Engineer: Which surface of the target, a head-tail adaptor protein from Brevundimonas, does this nanobody cover?

The target sequence is: MMSFAGRVARMQDAVFQTLGEDADWAGFPDPVRVRYREFDAVEGFGGSQVLVADRVIMVRRSEIQSPVDGDLVVLVASGRRFRVTGDPKIDRKGRWVCVVAEE

The starting binder is: QVQLVESGGGLVQAGGSLRLSCAASGFTVRNAYNAWYRQAPGKEREWVAAISRGKGIIKYADSVKGRFTISRDNAKNTVYLQMNSLKPEDTAVYYCYVLWRDSYWGQGTQVTVSA

The two are predicted to dock like this:
Amino acid sequence: MMSFAGRVARMQDAVFQTLGEDADWAGFPDPVRVRYREFDAVEGFGGSQVLVADRVIMVRRSEIQSPVDGDLVVLVASGRRFRVTGDPKIDRKGRWVCVVAEE
Amino acid sequence: QVQLVESGGGLVQAGGSLRLSCAASGFTVRNAYNAWYRQAPGKEREWVAAISRGKGIIKYADSVKGRFTISRDNAKNTVYLQMNSLKPEDTAVYYCYVLWRDSYWGQGTQVTVSA
């Protein structure tokens, strides 16, 4: 029987293969599988609500060991171009969560 | 020093063909994402076609699929866009784009398709 950690890793591999997309990450020799996500956050200001969009690219640590501020990434199938902003954070599932700005 | 030299644009009648070239120096095209973008007057620049680094995953915008073919000649370090069955709506400045270690754009080449 596979360990709980092994089952989580296998699930994440399947998620990236099925729901992810190919990206070219500057400095890497081959495309990697990423997940691009947009989040809308609601912030209150004196009884008003303002939507603030956050954009992230997630990539498994097994594919990109150390993503950094300033990294350039292109989504292969759409040509959408992004730059990593700030310091990427690793989550409990072994995924890098990289906040990005579209260029 | 990375340089991109575009050529092959011009004036052609609808239904005709053109082949754009993007000759690269300072890096090997196999090691980069290579793409063509275009910008028509009064419109935003749009992605047209790409060939990814490594084994070369090829993708096209829906508006050109079946009519345009992107290819890479590693011996000449050049990326091509073969444009067939051209339509007036294909009229634009076409730009070669490269993502290697940094992002690079060609100077643009005009394609004009007359009715």

Analyst: It covers a patch of strands and loops, mainly the target's Asp24 to Asp30 and Leu72 to Arg81. Numbering is sequential along each chain and follows no antibody scheme. All the structures and binding changes here are computed, not measured in a lab.

Engineer: Imagine a mutant differing only by R30G, in CDR1, where the arginine has no lasting contact with the target. How would its affinity compare?

Analyst: Predicted affinity is far lower, so the starting design stays. The mutant has no reliable placement on the target, and the contacts don't explain why.

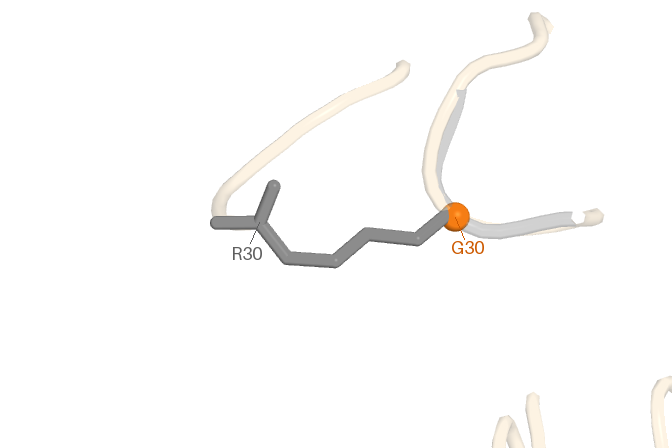
R30G overlaid on the earlier pose, with the old side chain gray and the new orange; target residues, blue in close-ups, are too distant to appear. Dashes in these pictures mark polar contacts in a single prediction; some don't hold up in repeat predictions, and the text doesn't count them.

Engineer: What verdict would you give Y33K? This CDR1 tyrosine rests against the target's Asp24, Val74 and Val76.

Analyst: Unfavourable; predicted binding goes down sharply, and no dependable pose emerges. Lysine could in principle pair with the aspartate, but it probably covers the two valines poorly compared with a flat ring.

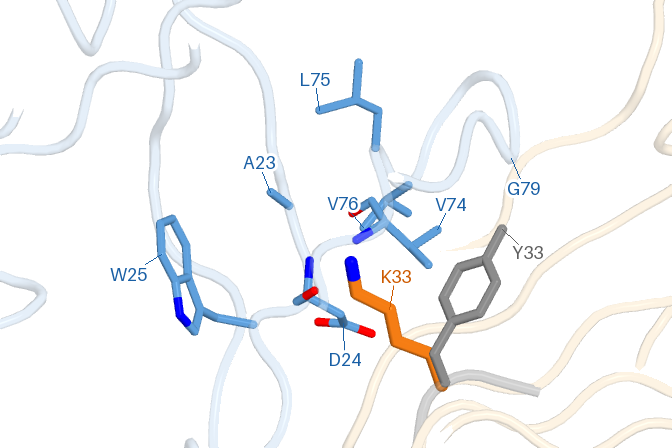
Y33K overlaid on the earlier pose, near target Asp24, Val74 and Val76.

Engineer: Choose a label for G54E: beneficial, detrimental or neutral. The glycine, in CDR2, just brushes the target's Pro29 and Asp30.

Analyst: Strongly detrimental in the prediction, with the binder's position left uncertain. There may be little room for a side chain here, and an acid beside the target's Asp30 could add repulsion.

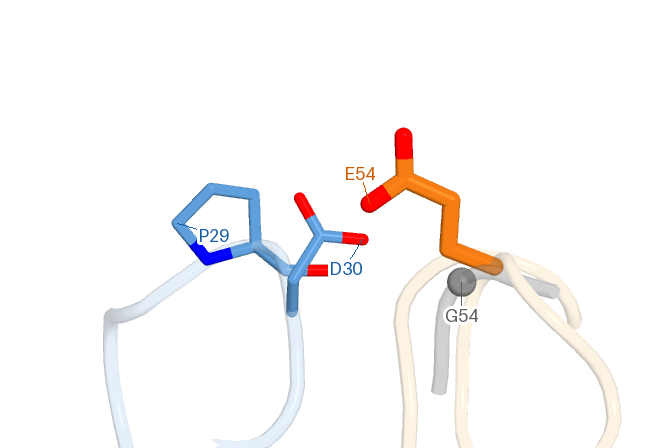
G54E overlaid on the earlier pose, beside target Pro29 and Asp30.

Engineer: In CDR3, Trp100 shares a backbone hydrogen bond with the target's Gly27. Does binding drop with W100Y?

Analyst: No, it is predicted to climb, and this becomes the best design so far. The tyrosine only grazes the target's Ala26 and Gly27, while the binder's Ile57 gains contact with the target's Val76. A smaller ring may let the whole binder settle more comfortably.

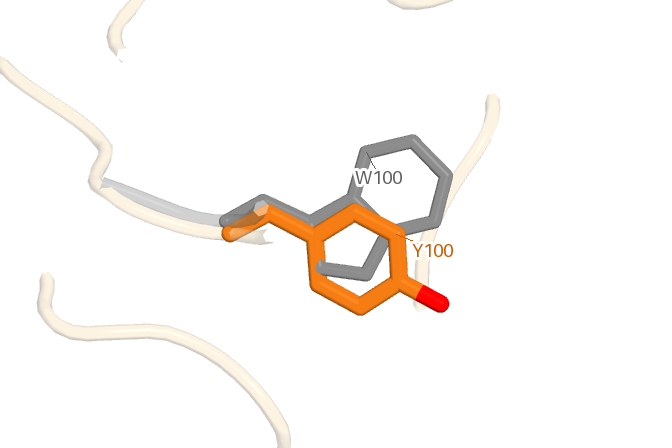
W100Y, with no target residue near enough to draw.

Engineer: Does G54V, at that glycine skimming the target's Pro29 and Asp30, leave the new design's binding unchanged?

Analyst: No, modelled binding falls steeply. Valine makes the same faint contacts, and the binder's Tyr37 loses its hydrogen bond to the target's Arg81. Since both an acid and a hydrophobic residue fail, the loop probably needs glycine's small size or backbone freedom.

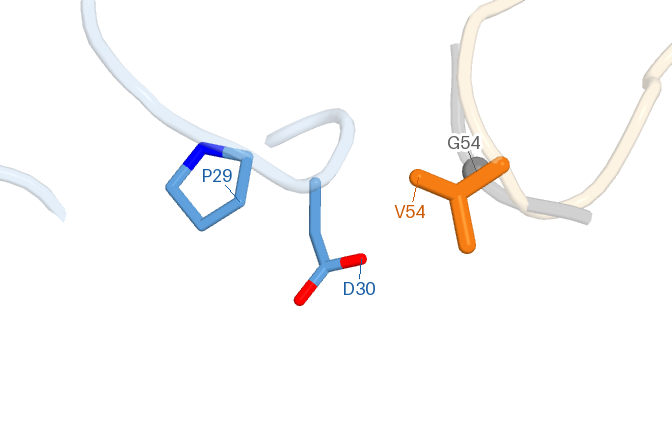
G54V beside target Pro29 and Asp30.

Engineer: If we make A50V and S52I together in CDR2, do we lose affinity? Ala50 lightly touches the target's Val76, and Ser52 sits against it.

Analyst: Yes, expected affinity falls a long way, and the mutant finds no convincing pose. Branched side chains may crowd that valine, though neither swap can be blamed individually.

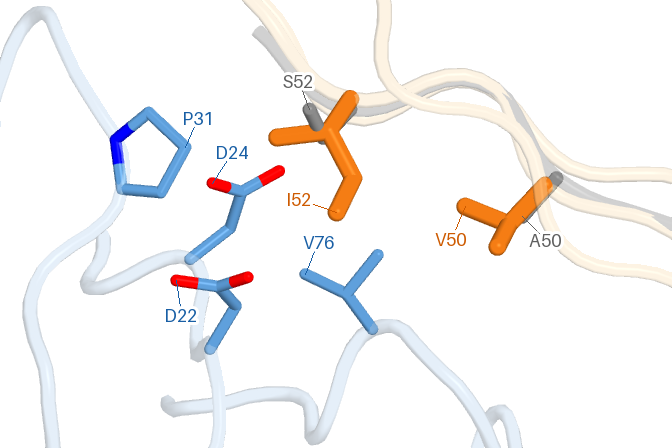
A50V and S52I overlaid on the earlier pose, with target Asp22, Asp24, Pro31 and Val76.

Engineer: Suppose the only change is Y33N, removing the ring that lies on the target's Asp24, Val74 and Val76. How does affinity compare?

Analyst: It is predicted to be much lower than for the best design so far. No clear binding arrangement appears. Asparagine is likely too short and polar to cover the valines.

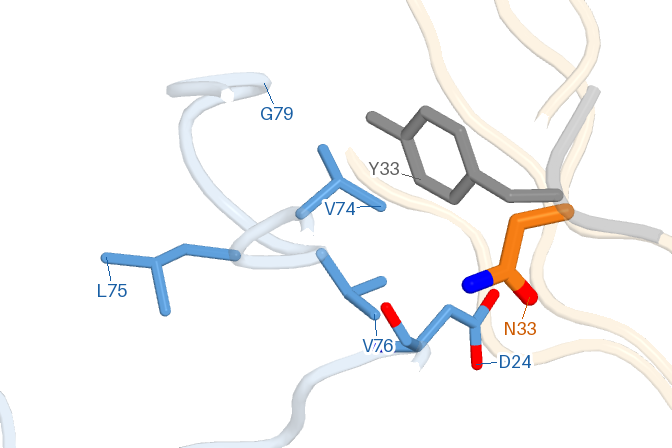
Y33N overlaid on the earlier pose, near target Asp24, Val74 and Val76.

Engineer: What is your verdict on R30G with S103D? The binder's Arg30 has no steady partner, and its Ser103, in CDR3, only just reaches the target's Leu72.

Analyst: Favourable; predicted binding goes up, and both swaps join W100Y in the best design so far. The binder's Gly30 has no steady partner either. Its Asp103 now rests on the target's Leu72, despite the like charge of the target's Glu103 nearby, and its Tyr37 loses both packing and hydrogen bonding with the target's Arg81. The closer fit at the leucine may help, but S103D isn't seen alone, and the earlier R30G mutant lacks W100Y, so the credit can't be divided.

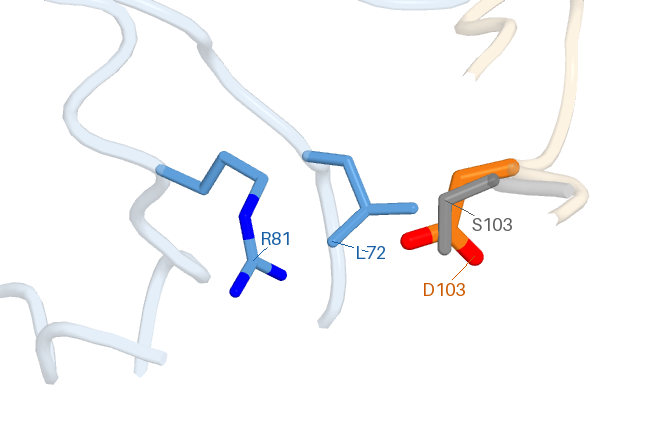
S103D with target Leu72 and Arg81.

Engineer: How would you label Y33P, again replacing the tyrosine over the target's Asp24, Val74 and Val76?

Analyst: Detrimental, by a wide predicted margin, with no trustworthy pose. Proline lacks the aromatic face and restricts the backbone, and either could matter.

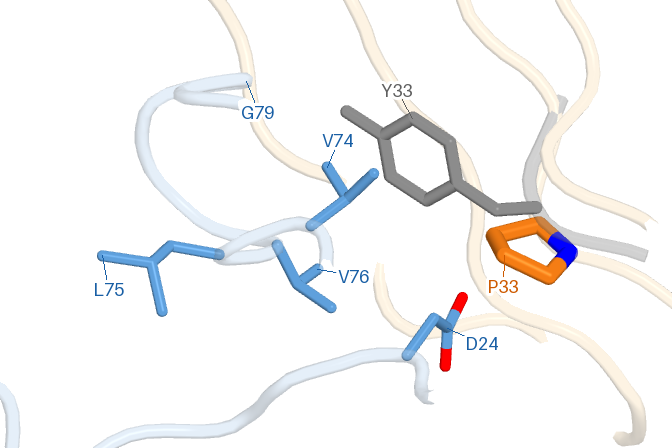
Y33P overlaid on the earlier pose, near target Asp24, Val74 and Val76.

Engineer: Leu99 in CDR3 nestles among the target's Ala26, Leu72 and Val74. Judge L99H: does binding drop?

Analyst: Yes, computed binding drops heavily, and the binder's placement becomes unclear. Those neighbours are all nonpolar, so histidine probably buries its ring nitrogens without good partners.

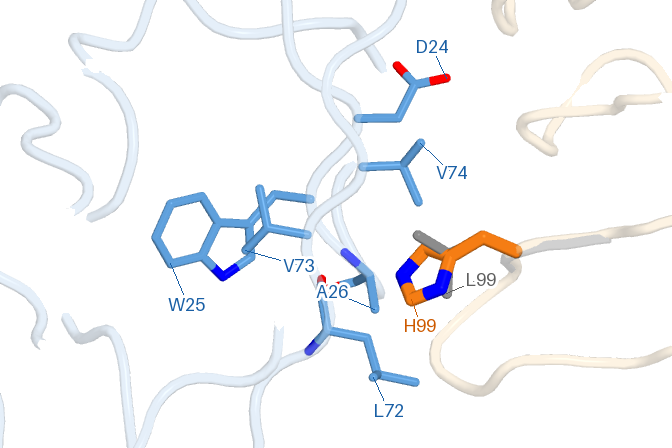
L99H overlaid on the earlier pose, among target Ala26, Leu72 and Val74.

Engineer: Does S52D leave binding as it is? That is the serine against the target's Val76.

Analyst: No, predicted binding goes far down, without a settled pose. Aspartate would put a charge beside the valine and near the target's Asp24. Together with the isoleucine mutant, this suggests that the site suits something small and uncharged.

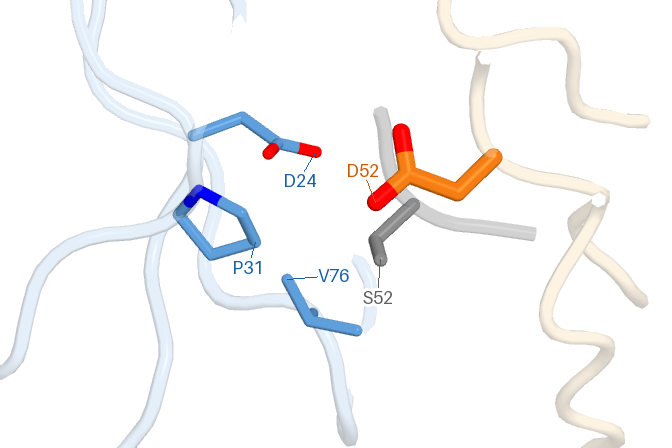
S52D with target Asp24, Pro31 and Val76.

Engineer: Tyr97 in CDR3 lies against the target's Arg81. Does Y97W cost us affinity?

Analyst: Yes, the predicted loss is large, and no reliable complex forms in the model. Tryptophan often stacks well on arginine, so the trouble may be fitting its larger ring into this space.

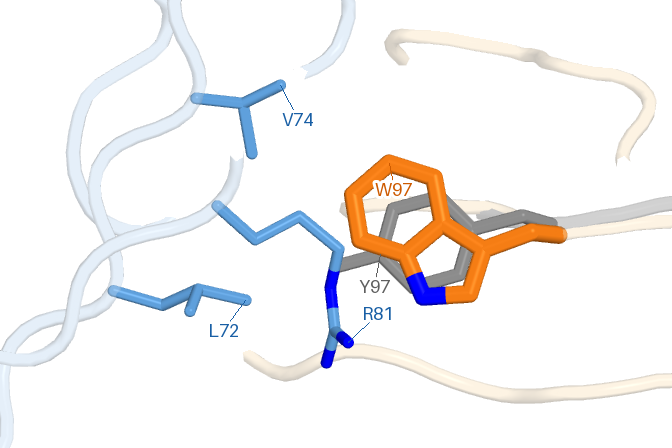
Y97W with target Leu72, Val74 and Arg81.

Engineer: Picture the best design so far with only Y33F, at the tyrosine covering the target's Asp24, Val74 and Val76. Where does affinity land?

Analyst: It is predicted to be roughly unchanged, and tyrosine stays. Phenylalanine touches the same residues. Set beside lysine, asparagine and proline, this suggests that the ring does the work and the hydroxyl adds little.

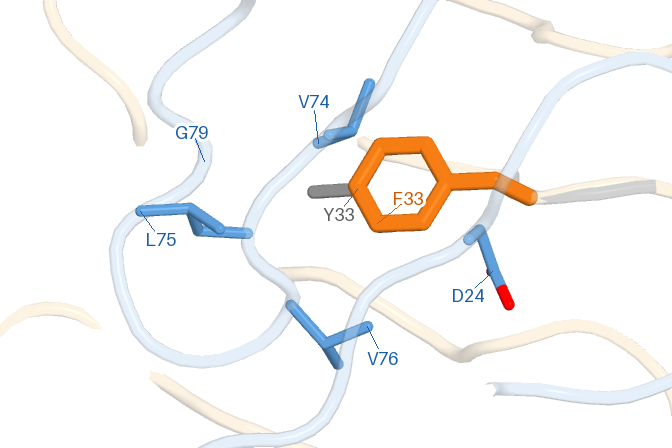
Y33F with target Asp24, Val74 and Val76.

Engineer: What verdict does Y97L get, replacing the ring next to the target's Arg81?

Analyst: Unfavourable; modelled binding is much weaker. Leucine holds no steady contact. The binder's Tyr33 leaves the target's Asp24 and hydrogen-bonds to the target backbone at Val76 and Gly79, while framework residues Tyr37 and Trp47 lose their hold on that glycine. The tyrosine at binder position 97 may therefore help keep its neighbours in register.

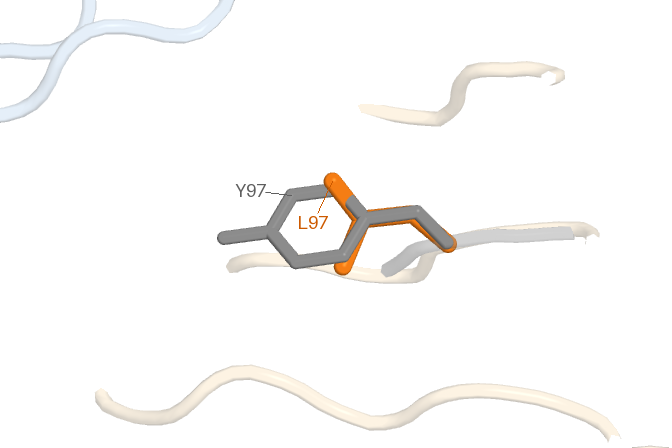
Y97L with the old binder overlaid on the new pose and no target residue near enough to draw.

Engineer: And which label fits Y97R, at the same contact with the target's Arg81?

Analyst: Detrimental, and greatly so in the prediction. The new arginine hydrogen-bonds to the backbone of the target's Gly79, but the binder's Tyr37 and Trp47 again lose that glycine, and its Tyr33 leaves the target's Asp24. Like charges may repel, though the tryptophan and leucine results point more broadly to a need for tyrosine's size and shape.

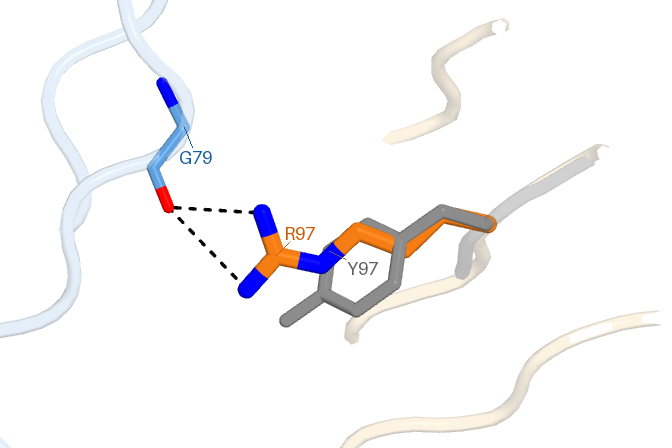
Y97R with the old binder overlaid on the new pose, beside target Gly79.

Engineer: Does binding drop with S52D plus D103N? The binder's Ser52 meets the target's Val76, and its Asp103 meets the target's Leu72, close to the target's Glu103.

Analyst: Yes, it is predicted to drop steeply, leaving no credible pose. S52D alone does that too, so removing the like charge brings no evident rescue, and the effect of D103N by itself remains unknown.

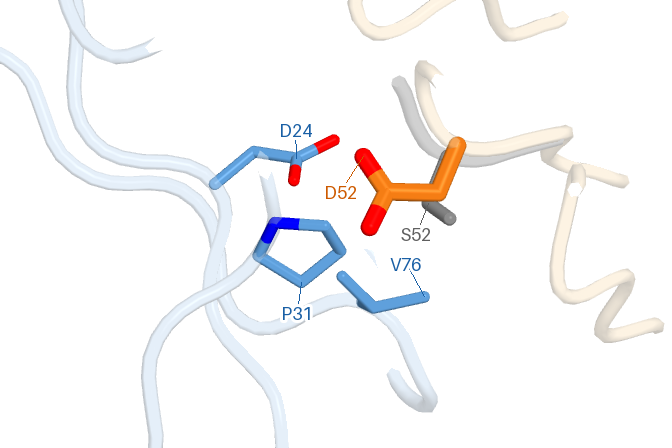
S52D overlaid on the earlier pose, with target Asp24, Pro31 and Val76.

Engineer: Is binding unchanged by Y33F with R101F? The binder's Tyr33 covers the target's Asp24, Val74 and Val76, while Arg101 in CDR3 grazes the target's Ala26 and Gly27.

Analyst: No, expected binding goes down a great deal. Yet the binder's Phe33 keeps its contacts, its Phe101 leans on the target's Gly27, and its Arg53 gains contact with the target's Phe28. Since Y33F alone is neutral, R101F or the combination is the likely cause, but the contacts don't reveal why.

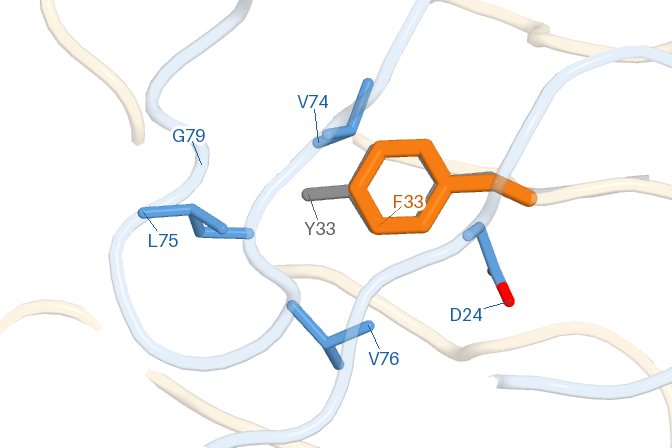
Y33F in the double mutant, with target Asp24, Val74 and Val76.

Engineer: Do we lose affinity with Y33H and S52W? Both old residues touch the target's Val76, and the tyrosine also meets its Asp24 and Val74.

Analyst: Yes, predicted affinity falls sharply, and the pose shifts. The histidine keeps only the target's Asp24. The tryptophan hydrogen-bonds to that aspartate and presses on the target's Asp30, Pro31 and Val76. The binder's Tyr37 and Trp47 move from the target's Gly79 to its Val76, and the binder's Gly54 gains a backbone bond with the target's Pro29. These new contacts apparently can't make up for the displaced fit, and neither swap is isolated.

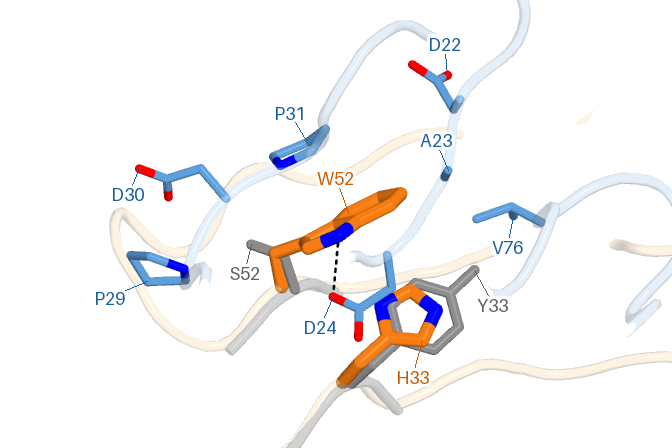
Y33H and S52W with the old binder overlaid on the new pose, near target Asp24, Asp30, Pro31 and Val76.

Engineer: Arg53 in CDR2 makes a salt bridge and a backbone hydrogen bond with the target's Asp24. It also lies against the target's Asp24, Pro29 and Asp30, and bonds to the target backbone at Trp25 and Phe28. How would affinity compare with just R53S?

Analyst: Predicted affinity is far higher, making this the best design so far. Serine gives up the salt bridge but keeps the backbone bond, and its side chain hydrogen-bonds to the target's Asp24 and the backbone of its Pro29. The binder's Gly54 gains a backbone bond to that proline, and its Leu99 now reaches the aspartate. The shorter side chain probably lets CDR2 draw closer.

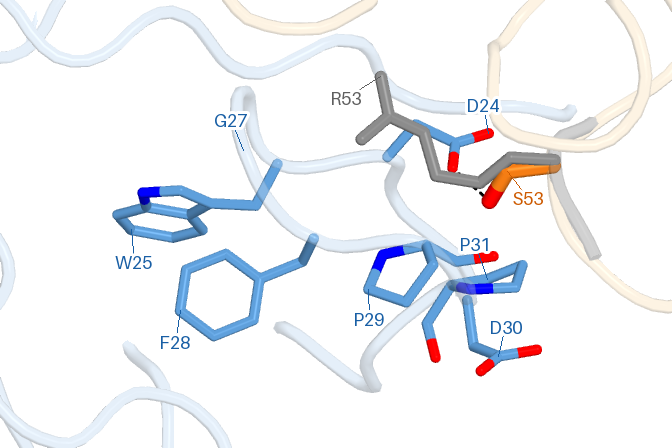
R53S with target Asp24, Trp25, Phe28, Pro29 and Asp30.

Engineer: Which design comes out best overall?

Analyst: The one carrying R30G, R53S, W100Y and S103D. It is predicted to bind far better than the start, with a confidently modelled interface.

Its sequence is: QVQLVESGGGLVQAGGSLRLSCAASGFTVGNAYNAWYRQAPGKEREWVAAISSGKGIIKYADSVKGRFTISRDNAKNTVYLQMNSLKPEDTAVYYCYVLYRDDYWGQGTQVTVSA

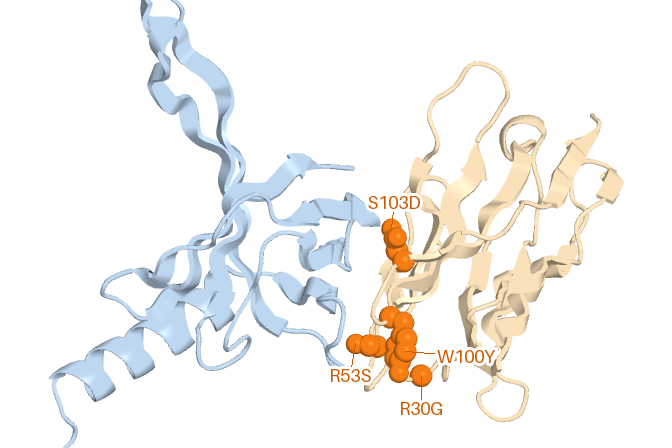
The final complex, with the target pale blue, the binder pale orange and the changed side chains as orange spheres.

Engineer: So what does this target want from a binder?

Analyst: The predictions favour nonpolar cover for the target's Leu72, Val74 and Val76, supplied by tyrosine or phenylalanine at binder position 33 and leucine at 99. They favour tyrosine at 97, against the target's Val74 and Arg81. In CDR2 they prefer small residues, Ser52, Ser53 and Gly54, with the latter pair supplying hydrogen bonds around the target's Asp24 and Pro29.

Around that core, the binder's Tyr100 bonds backbone to backbone with the target's Gly27, and its Asp103, favoured alongside Gly30, rests on the target's Leu72. The binder's Tyr37, Trp47, Ile57, Lys59 and Trp105 contact the target's stretch from Val76 to Arg81, though no swap tests them.

The predictions argue against losing the six-membered ring at binder position 33, putting histidine at 99, replacing the tyrosine at 97, or adding bulk or charge at 52 to 54. They favour a close fit in that loop, even at the price of a salt bridge.